# Mutating a minibinder against a thymidylate kinase-like domain

The surface this binder covers centres on the target's N-terminal β-strand and takes in the glycine-rich loop and helix that follow it. The target is a thymidylate kinase-like domain-containing protein from the Parcubacteria group. The 86-residue binder pairs a strand with the target's strand and rests a helix against its helix. All structures and binding outcomes here come from computation, not measurement.

Target: MFICLEGIAGSGKTTQTKLLADYLKNVKKKEIFTSAVYEGERRKVVSDFMNASGIKLDQNAVMFLFQALHAAQYHEVKNALSINKTVIADRWRYSFFAHHVYQDTFGKNENLMFQLDLLAYRSLEPVSIPPKLRHSL

Starting binder: MKRALFFLSPEFKYGKKELKESGFEVPDGENIEKAKKALKEFLKDKFSEEDIKNIINILFPKNSKKLKKLGLKSLFNFIYITDEKF

A model of the two together, with the target as the first chain:
Amino acid sequence: MFICLEGIAGSGKTTQTKLLADYLKNVKKKEIFTSAVYEGERRKVVSDFMNASGIKLDQNAVMFLFQALHAAQYHEVKNALSINKTVIADRWRYSFFAHHVYQDTFGKNENLMFQLDLLAYRSLEPVSIPPKLRHSL
Amino acid sequence: MKRALFFLSPEFKYGKKELKESGFEVPDGENIEKAKKALKEFLKDKFSEEDIKNIINILFPKNSKKLKKLGLKSLFNFIYITDEKF
Repeated sequence: MFICLEGIAGSGKTTQTKLLADYLKNVKKKEIFTSAVYEGERRKVVSDFMNASGIKLDQNAVMFLFQALHAAQYHEVKNALSINKTVIADRWRYSFFAHHVYQDTFGKNENLMFQLDLLAYRSLEPVSIPPKLRHSL
Repeated sequence: MKRALFFLSPEFKYGKKELKESGFEVPDGENIEKAKKALKEFLKDKFSEEDIKNIINILFPKNSKKLKKLGLKSLFNFIYITDEKF
């Protein structure tokens, strides 16, 4: 089973995601993998890279760094699902579009960003969400 | 098993028709009780009634001071659940 949870930063989403994971693990005896793409050691490495020289990185470099986090998420989630774990994703591919495609661009690069999404997540479901919906995440 | 997509915020303006045409469940984001009902129906064949109640209470906490402070009806803008293998 794959469960994806998206929400506004600071809403308390992370706390409830942990409670859901603990409930399914302890009560249902399910093997749970929680994937929080913008948290943990890889996210810290991205922050350190962005701050390394005191020079503000350009928008494209920042986007590539965050897309590397998304590609790493895909690999871990794919592996967890392949061994029948239940995955809870605290953010997924939709957060990439919300932050880097729809907030930072007026769609001039939307086709390229869609190709970058397919490269990071390949053809994993749920890719079938219409592009218009992504404007609201 | 089918994919289930739940929009939980009235801030979403787009894609409801296109999602329904693609076979997604699209509850009214202005009505949290309709969203809970749709999610319970999706979970009906997977979990006991007691487990569904507990899962819903985790995803939709009652009396959240944080939700009231932020003016939000839900912690999540979007929930996607599937049993389909990738």

Mutations are always in the binder. Each mutant is built on, and compared with, the best design so far, called the baseline.

## 1. L72V+N77F+D83N

Binder loop residue Leu72 rests on target Ile8, strand residue Asn77 pairs backbones with target Glu6 and touches Gly7, and Asp83 grazes target Met1. Were the binder to take on these mutations, the predicted result would be weaker binding.

The pose shifts. Phe77 keeps the pairing, but Val72 loses target Ile8, perhaps because valine is too short. No single mutation can be blamed.

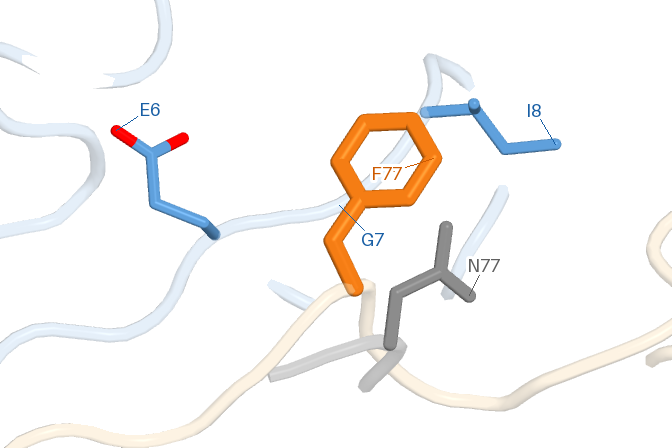
N77F, with the old side chain gray, the new one orange, and target Glu6, Gly7 and Ile8 blue. These views use one predicted model apiece and draw its polar contacts as dashes; the description keeps to bonds found in a majority of the models.

## 2. L59R+Y80D

Binder helix residue Leu59 brushes target Leu5 and Leu20. Tyr80, on the binder's pairing strand, lies against target Phe2 and Cys4 and bonds to the latter's backbone. The predicted direction for binding is steeply downward.

No reliable complex emerges. Both mutations put charges against nonpolar surface, which plausibly costs too much in lost hydration.

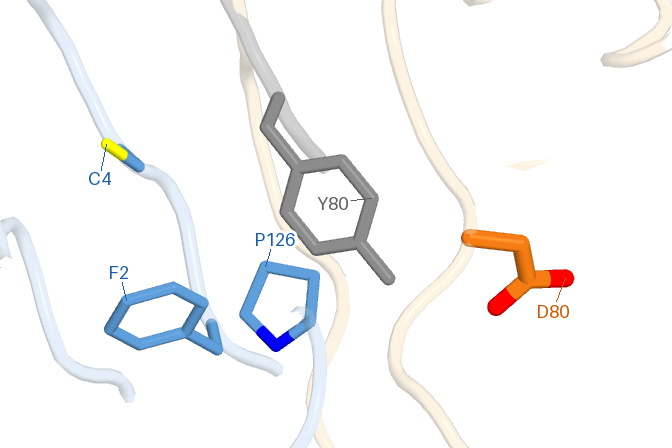
Y80D laid onto the baseline pose, with target Phe2, Cys4 and Pro126.

## 3. I58V+L59R+N77L

Binder Ile58 sits against target Leu19, Leu20 and Tyr23, with a backbone hydrogen bond to Gln16. Leu59 skims the target's leucines, and Asn77 pairs with target Glu6. This change is predicted to hurt binding badly.

Again the binder cannot be placed with confidence. L59R is shared with mutant 2, making it the natural suspect, though it is not isolated.

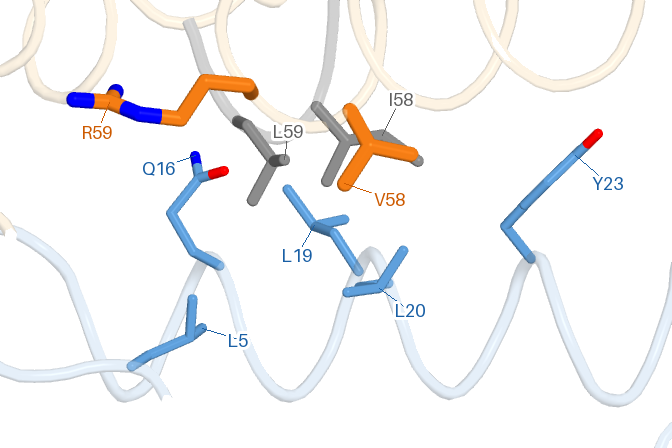
I58V+L59R with target Leu5, Gln16, Leu19, Leu20 and Tyr23.

## 4. K66E

Binder helix residue Lys66 hydrogen-bonds to the backbone of target Gly10 and touches Ser11. In this binder, K66E does not appreciably alter predicted binding, so the baseline stays.

Glu66 makes no lasting contact, suggesting that the lysine's bond is dispensable or offset by small rearrangements nearby.

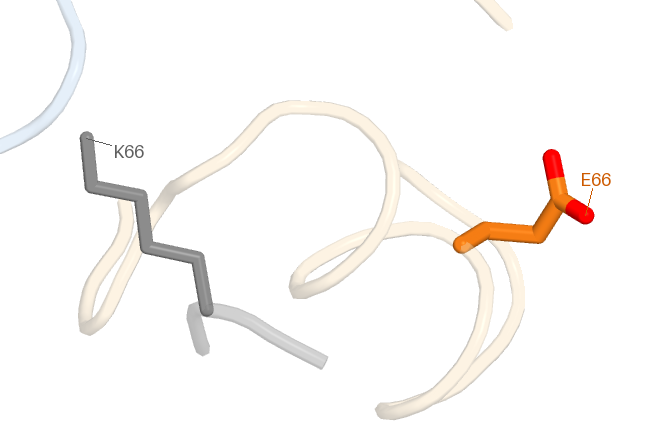
K66E, with the old binder laid onto the new pose and no target residue close enough to draw.

## 5. K13S+F76Y

Binder Lys13 has no stable target contact, while loop residue Phe76 leans on the target's Leu5 and Lys13. The modelled interaction is essentially unaffected, and neither mutation is kept.

Tyr76 retains both contacts and adds target Gln16. The preserved aromatic ring probably does the same job as before.

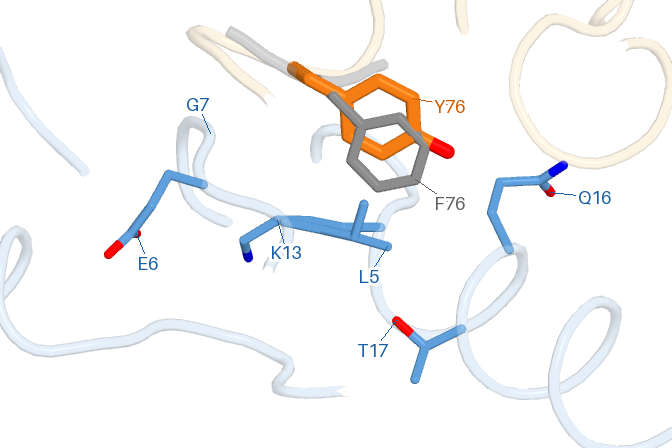
F76Y with target residues including Leu5, Lys13 and Gln16.

## 6. F7H+L8K+E25K

In the binder's first helix, Phe7 touches target Leu133. Neither its neighbour Leu8 nor binder strand residue Glu25 holds a target contact. Were the binder to adopt all three mutations, predicted binding would improve. This becomes the baseline.

None of the new side chains engages the target steadily. The pose shifts, bringing binder Phe76 onto target Gln16 and letting binder Asn77 hydrogen-bond to the backbone of target Gly7. The benefit looks indirect, and its source is unresolved.

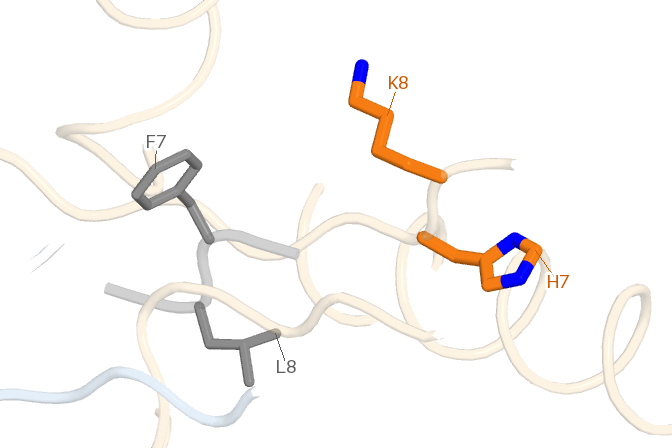
F7H+L8K, with the old binder laid onto the new pose and no target residue near enough to show.

## 7. G15L+P27F+D83N

Gly15, in the binder's second helix, and Pro27, in its first strand, have no persistent target contacts. Asp83 grazes target Met1. The predicted direction for binding is flat, and the baseline stands.

In a shifted pose, Leu15 reaches target Arg93, Tyr94 and Phe97, and binder Phe6 joins it on the two rings. Phe27 stays off the interface, and Asn83 still grazes target Met1. Losses elsewhere, including the bond to target Gly7, may offset the new packing.

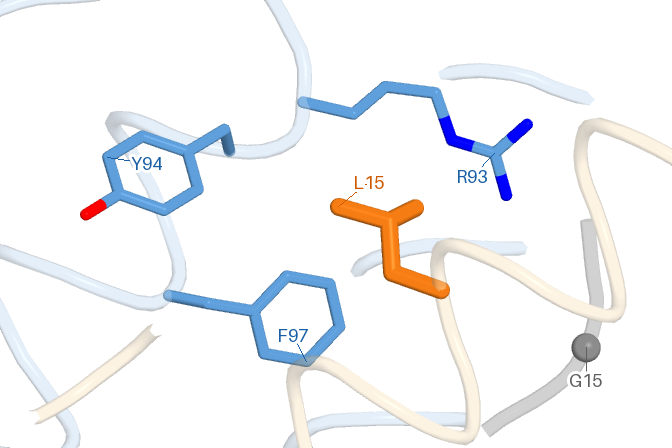
G15L with target Arg93, Tyr94 and Phe97, the old binder laid onto the new pose.

## 8. K66H

In the baseline, binder Lys66 lies against target Ser11 and Gly12. The K66H change is neutral for predicted binding and is not kept.

His66 touches only target Ser11, and the pose moves. With lysine, glutamate and histidine faring alike, this position probably contributes little.

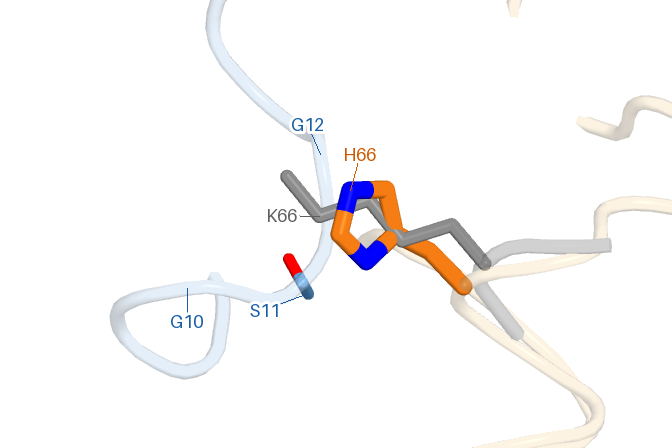
K66H with target Gly10, Ser11 and Gly12.

## 9. G15L+P27F

Binder Gly15 and Pro27, both without steady target contacts, are mutated again, this time with Asp83 retained. In this binder, G15L+P27F boosts predicted binding, and the pair is carried forward.

The pose shifts, with Leu15 covering target Arg93, Tyr94 and Phe97, and binder Phe6 covering target Tyr94, Phe97 and Ala98. Leucine offers nonpolar surface and suits a helix better than glycine, so it is the likelier contributor, though Phe27 could act through the fold. Comparison with mutant 7 suggests that D83N cancels the gain, for reasons the contacts do not reveal.

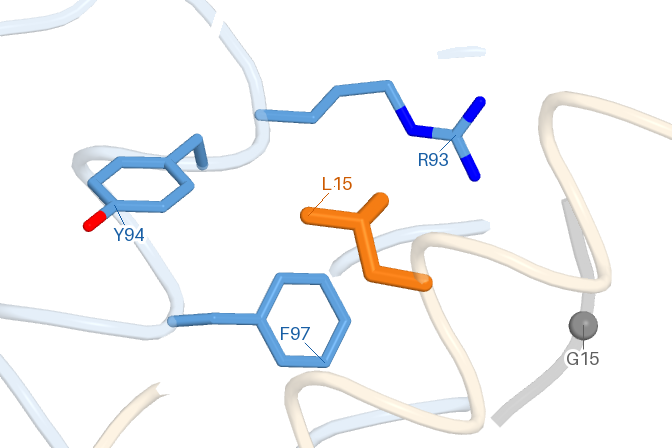
G15L beside target Arg93, Tyr94 and Phe97, with the old binder overlaid on the new pose.

## 10. E18N+L59F+I81F

Binder helix residue Glu18 forms salt bridges with target Arg93 and Arg122. Leu59 touches target Leu5, and strand residue Ile81 meets target Met1 and Ile3. The computed interaction is about the same, so the baseline holds.

Asn18 hydrogen-bonds to target Arg93, Phe59 spreads over target Ile3, Leu5 and Leu20, and Phe81 keeps only target Ile3. Added packing may balance the lost salt bridges. Position 59 apparently tolerates nonpolar bulk better than charge.

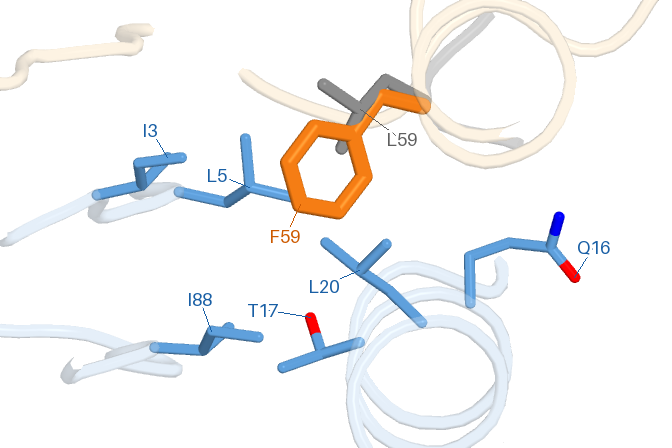
L59F with target residues including Ile3, Leu5 and Leu20.

## 11. Y80W

Binder Tyr80 now nestles among target Phe2, Cys4, Glu6, Trp92 and Tyr94, hydrogen-bonding to Glu6 and the backbone of Arg93 and Tyr94. Were it to become tryptophan, the expected result would be weaker binding.

Trp80 keeps the strand pairing and target Phe2 and Cys4, but loses the rest. The pose shifts, and binder Phe6 leaves its patch. The site seems to suit a ring tipped with a hydroxyl, which the bulkier indole lacks.

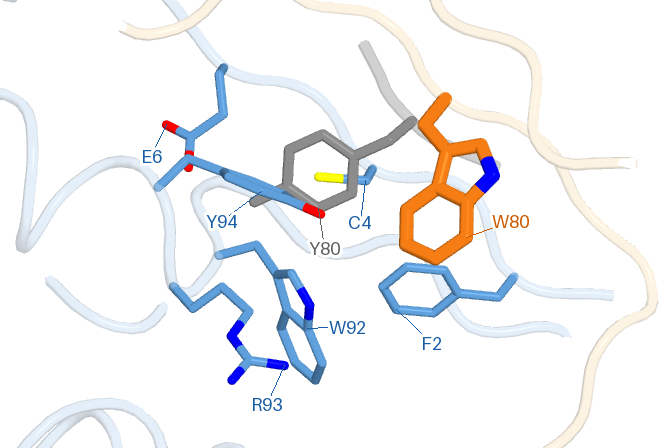
Y80W with target Phe2, Cys4, Glu6, Trp92, Arg93 and Tyr94.

## 12. L67S+N77F

Binder helix residue Leu67 just reaches target Ser11, while Asn77 pairs with target Glu6 and touches Gly7 and Tyr94. The predicted direction for binding is downward.

Ser67 has no steady contact, Phe77 loses the backbone pairing, and binder Glu18 loses its salt bridge to target Arg93. A large ring may fit poorly at this end of the strand, although L67S could also unsettle its helix.

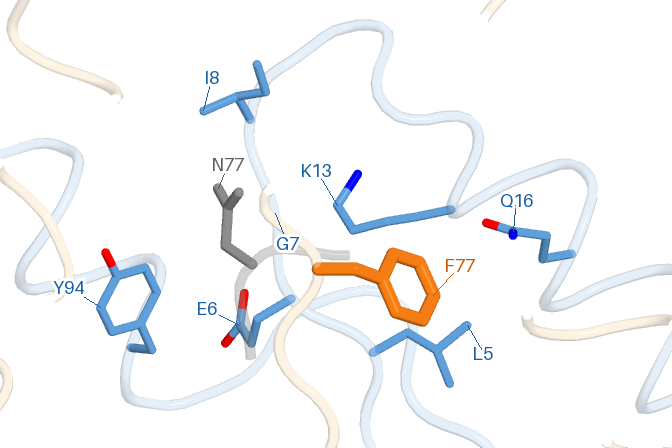
N77F with target residues including Glu6, Gly7, Gln16 and Tyr94.

## 13. I58Y+I79W

Binder Ile58 lies on target Leu19, Leu20 and Tyr23, and strand residue Ile79 on target Ile3 and Leu5. The I58Y+I79W change severely hurts predicted binding.

Tyr58 keeps its packing but loses the backbone bond to target Gln16. Trp79 gives up its partners and only brushes target Cys4. These rings are probably too large for a closely fitted interface, though their separate effects are unknown.

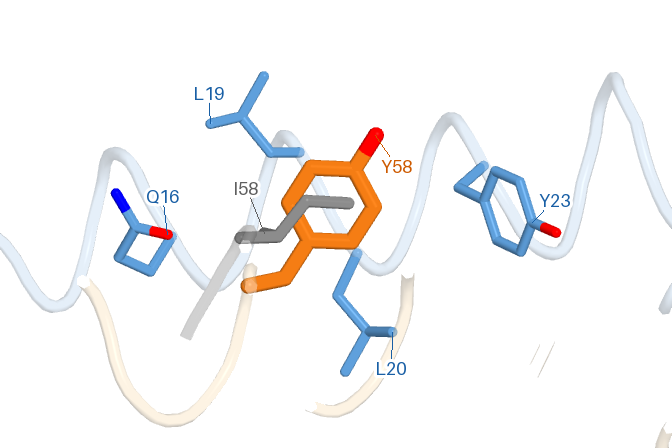
I58Y with target Gln16, Leu19, Leu20 and Tyr23.

## 14. L72K

Binder Leu72 covers Ile8 in the target's loop. In this binder, L72K reduces predicted binding.

Lys72 hardly reaches that isoleucine, and other contacts are unchanged. This single mutation suggests that the small hydrophobic contact matters, consistent with its loss in mutant 1.

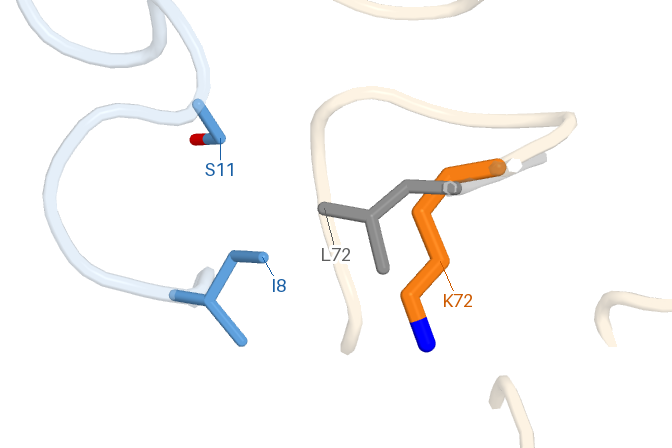
L72K with target Ile8 and Ser11.

## 15. F47Y+I58P

Binder loop residue Phe47 sits among target Met1, Leu24 and Lys30, while Ile58 lies along the target's helix. The modelled interaction with this mutant suffers heavily.

Tyr47 retains only target Met1, and Pro58 merely skims target Gln16. Proline lacks the amide hydrogen a helix needs, making it a likely cause, but the added hydroxyl at position 47 may contribute.

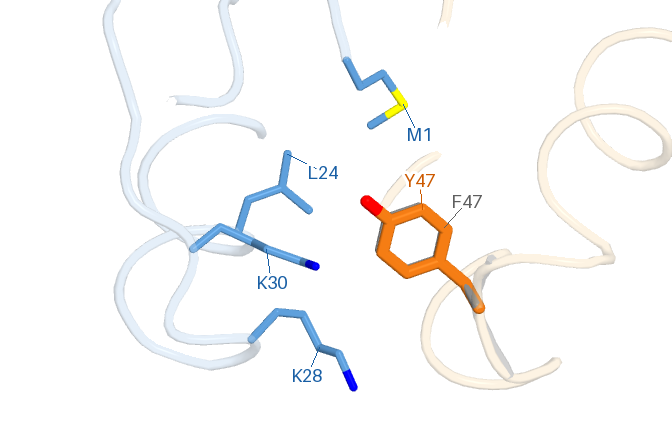
F47Y with target Met1, Leu24, Lys28 and Lys30.

## 16. A35D

Ala35, in the binder's third helix, has no regular contact with the target. Were the binder to take on A35D, the predicted result would be better binding. It joins the baseline.

Asp35 also stays off the interface, and the only addition is binder Ile58 settling against target Gln16. The contacts do not really explain the gain, which might arise within the binder's fold.

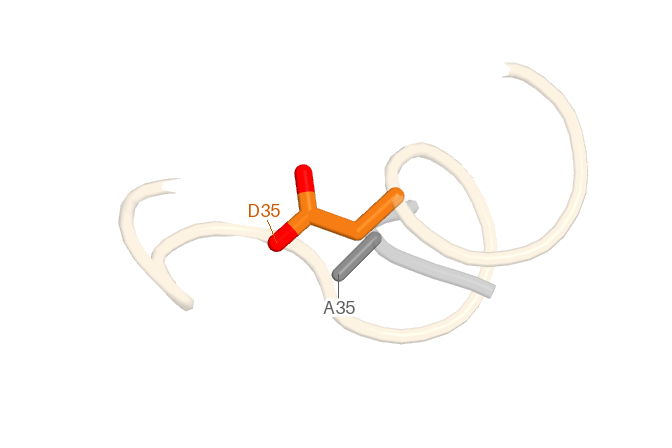
A35D, with no target residue close enough to draw.

## 17. M1F+D51Q

Binder Met1 touches target Tyr102. Helix residue Asp51 hydrogen-bonds to target Tyr23 and forms a salt bridge with target Lys28. Predicted binding moves in neither direction, so the baseline remains.

Phe1 disengages and Gln51 only grazes target Tyr23 and Val27. The old contacts may be worth little, or new hydrogen bonds, such as binder Glu11 to target His100, may compensate.

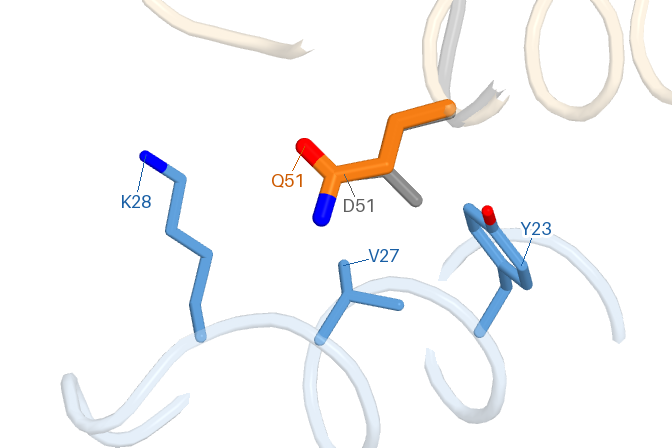
D51Q with target Tyr23, Val27 and Lys28.

## 18. F12L+N77R+F78I

Binder helix residue Phe12 and strand residue Phe78 both touch target Tyr94, and binder Asn77 and Phe78 pair backbones with target Glu6. This change hurts predicted binding.

Leu12 and Ile78 keep their partners, but Arg77 trades strand pairing for a hydrogen bond to target Gln16. Binder Phe6 also loses target Phe97 and Val101. A frayed strand is one plausible reason, and smaller side chains against target Tyr94 are another.

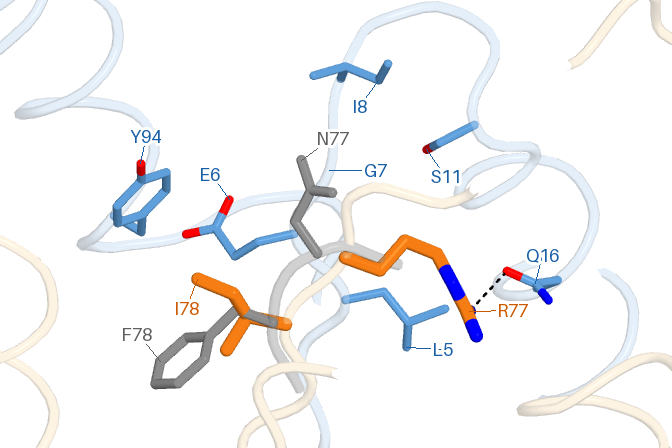
N77R+F78I with target residues including Glu6, Gly7, Gln16 and Tyr94.

## The resulting design

The best design is mutant 16, which carries F7H+L8K+G15L+E25K+P27F+A35D and is predicted to bind far better than the start.

Final binder: MKRALFHKSPEFKYLKKELKESGFKVFDGENIEKDKKALKEFLKDKFSEEDIKNIINILFPKNSKKLKKLGLKSLFNFIYITDEKF

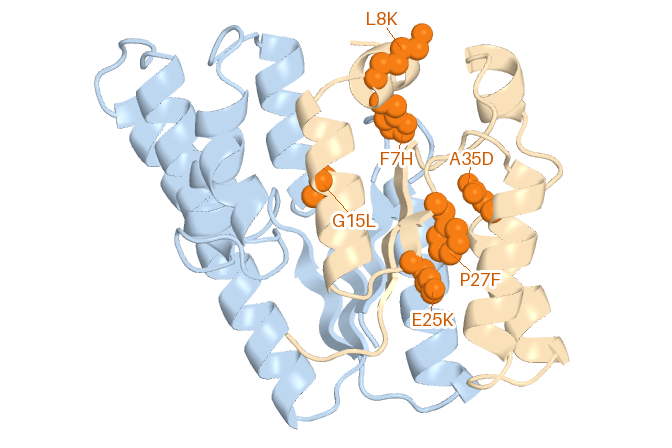
The final complex, with the target pale blue, the binder pale orange, and side chains that differ from the start as orange spheres.

## What this target wants from a binder

The predictions favor an intact binder strand from positions 77 to 82, paired with target Phe2, Cys4 and Glu6. Along it, they prefer tyrosine at 80 for both packing and hydrogen bonding. Asparagine at 77 and isoleucine at 79 also look worth keeping, although that evidence comes from combined mutations.

Around the strand, they favor well-fitted nonpolar side chains: binder Phe47, Ile55 and Ile58 against the target's helix, leucine or phenylalanine at 59, and Leu72 on target Ile8. They also favor covering target Tyr94 and Phe97 with hydrophobic residues, as binder Phe6 and Leu15 do. Binder position 66 is permissive, and 76 accepts phenylalanine or tyrosine.

The models argue against charge at binder positions 59, 72 and 80, tryptophan at 79 or 80, proline or tyrosine at 58, and probably asparagine at 83. Positions outside the interface deserve attention too, since Asp35 improves predicted binding without any steady contact with the target.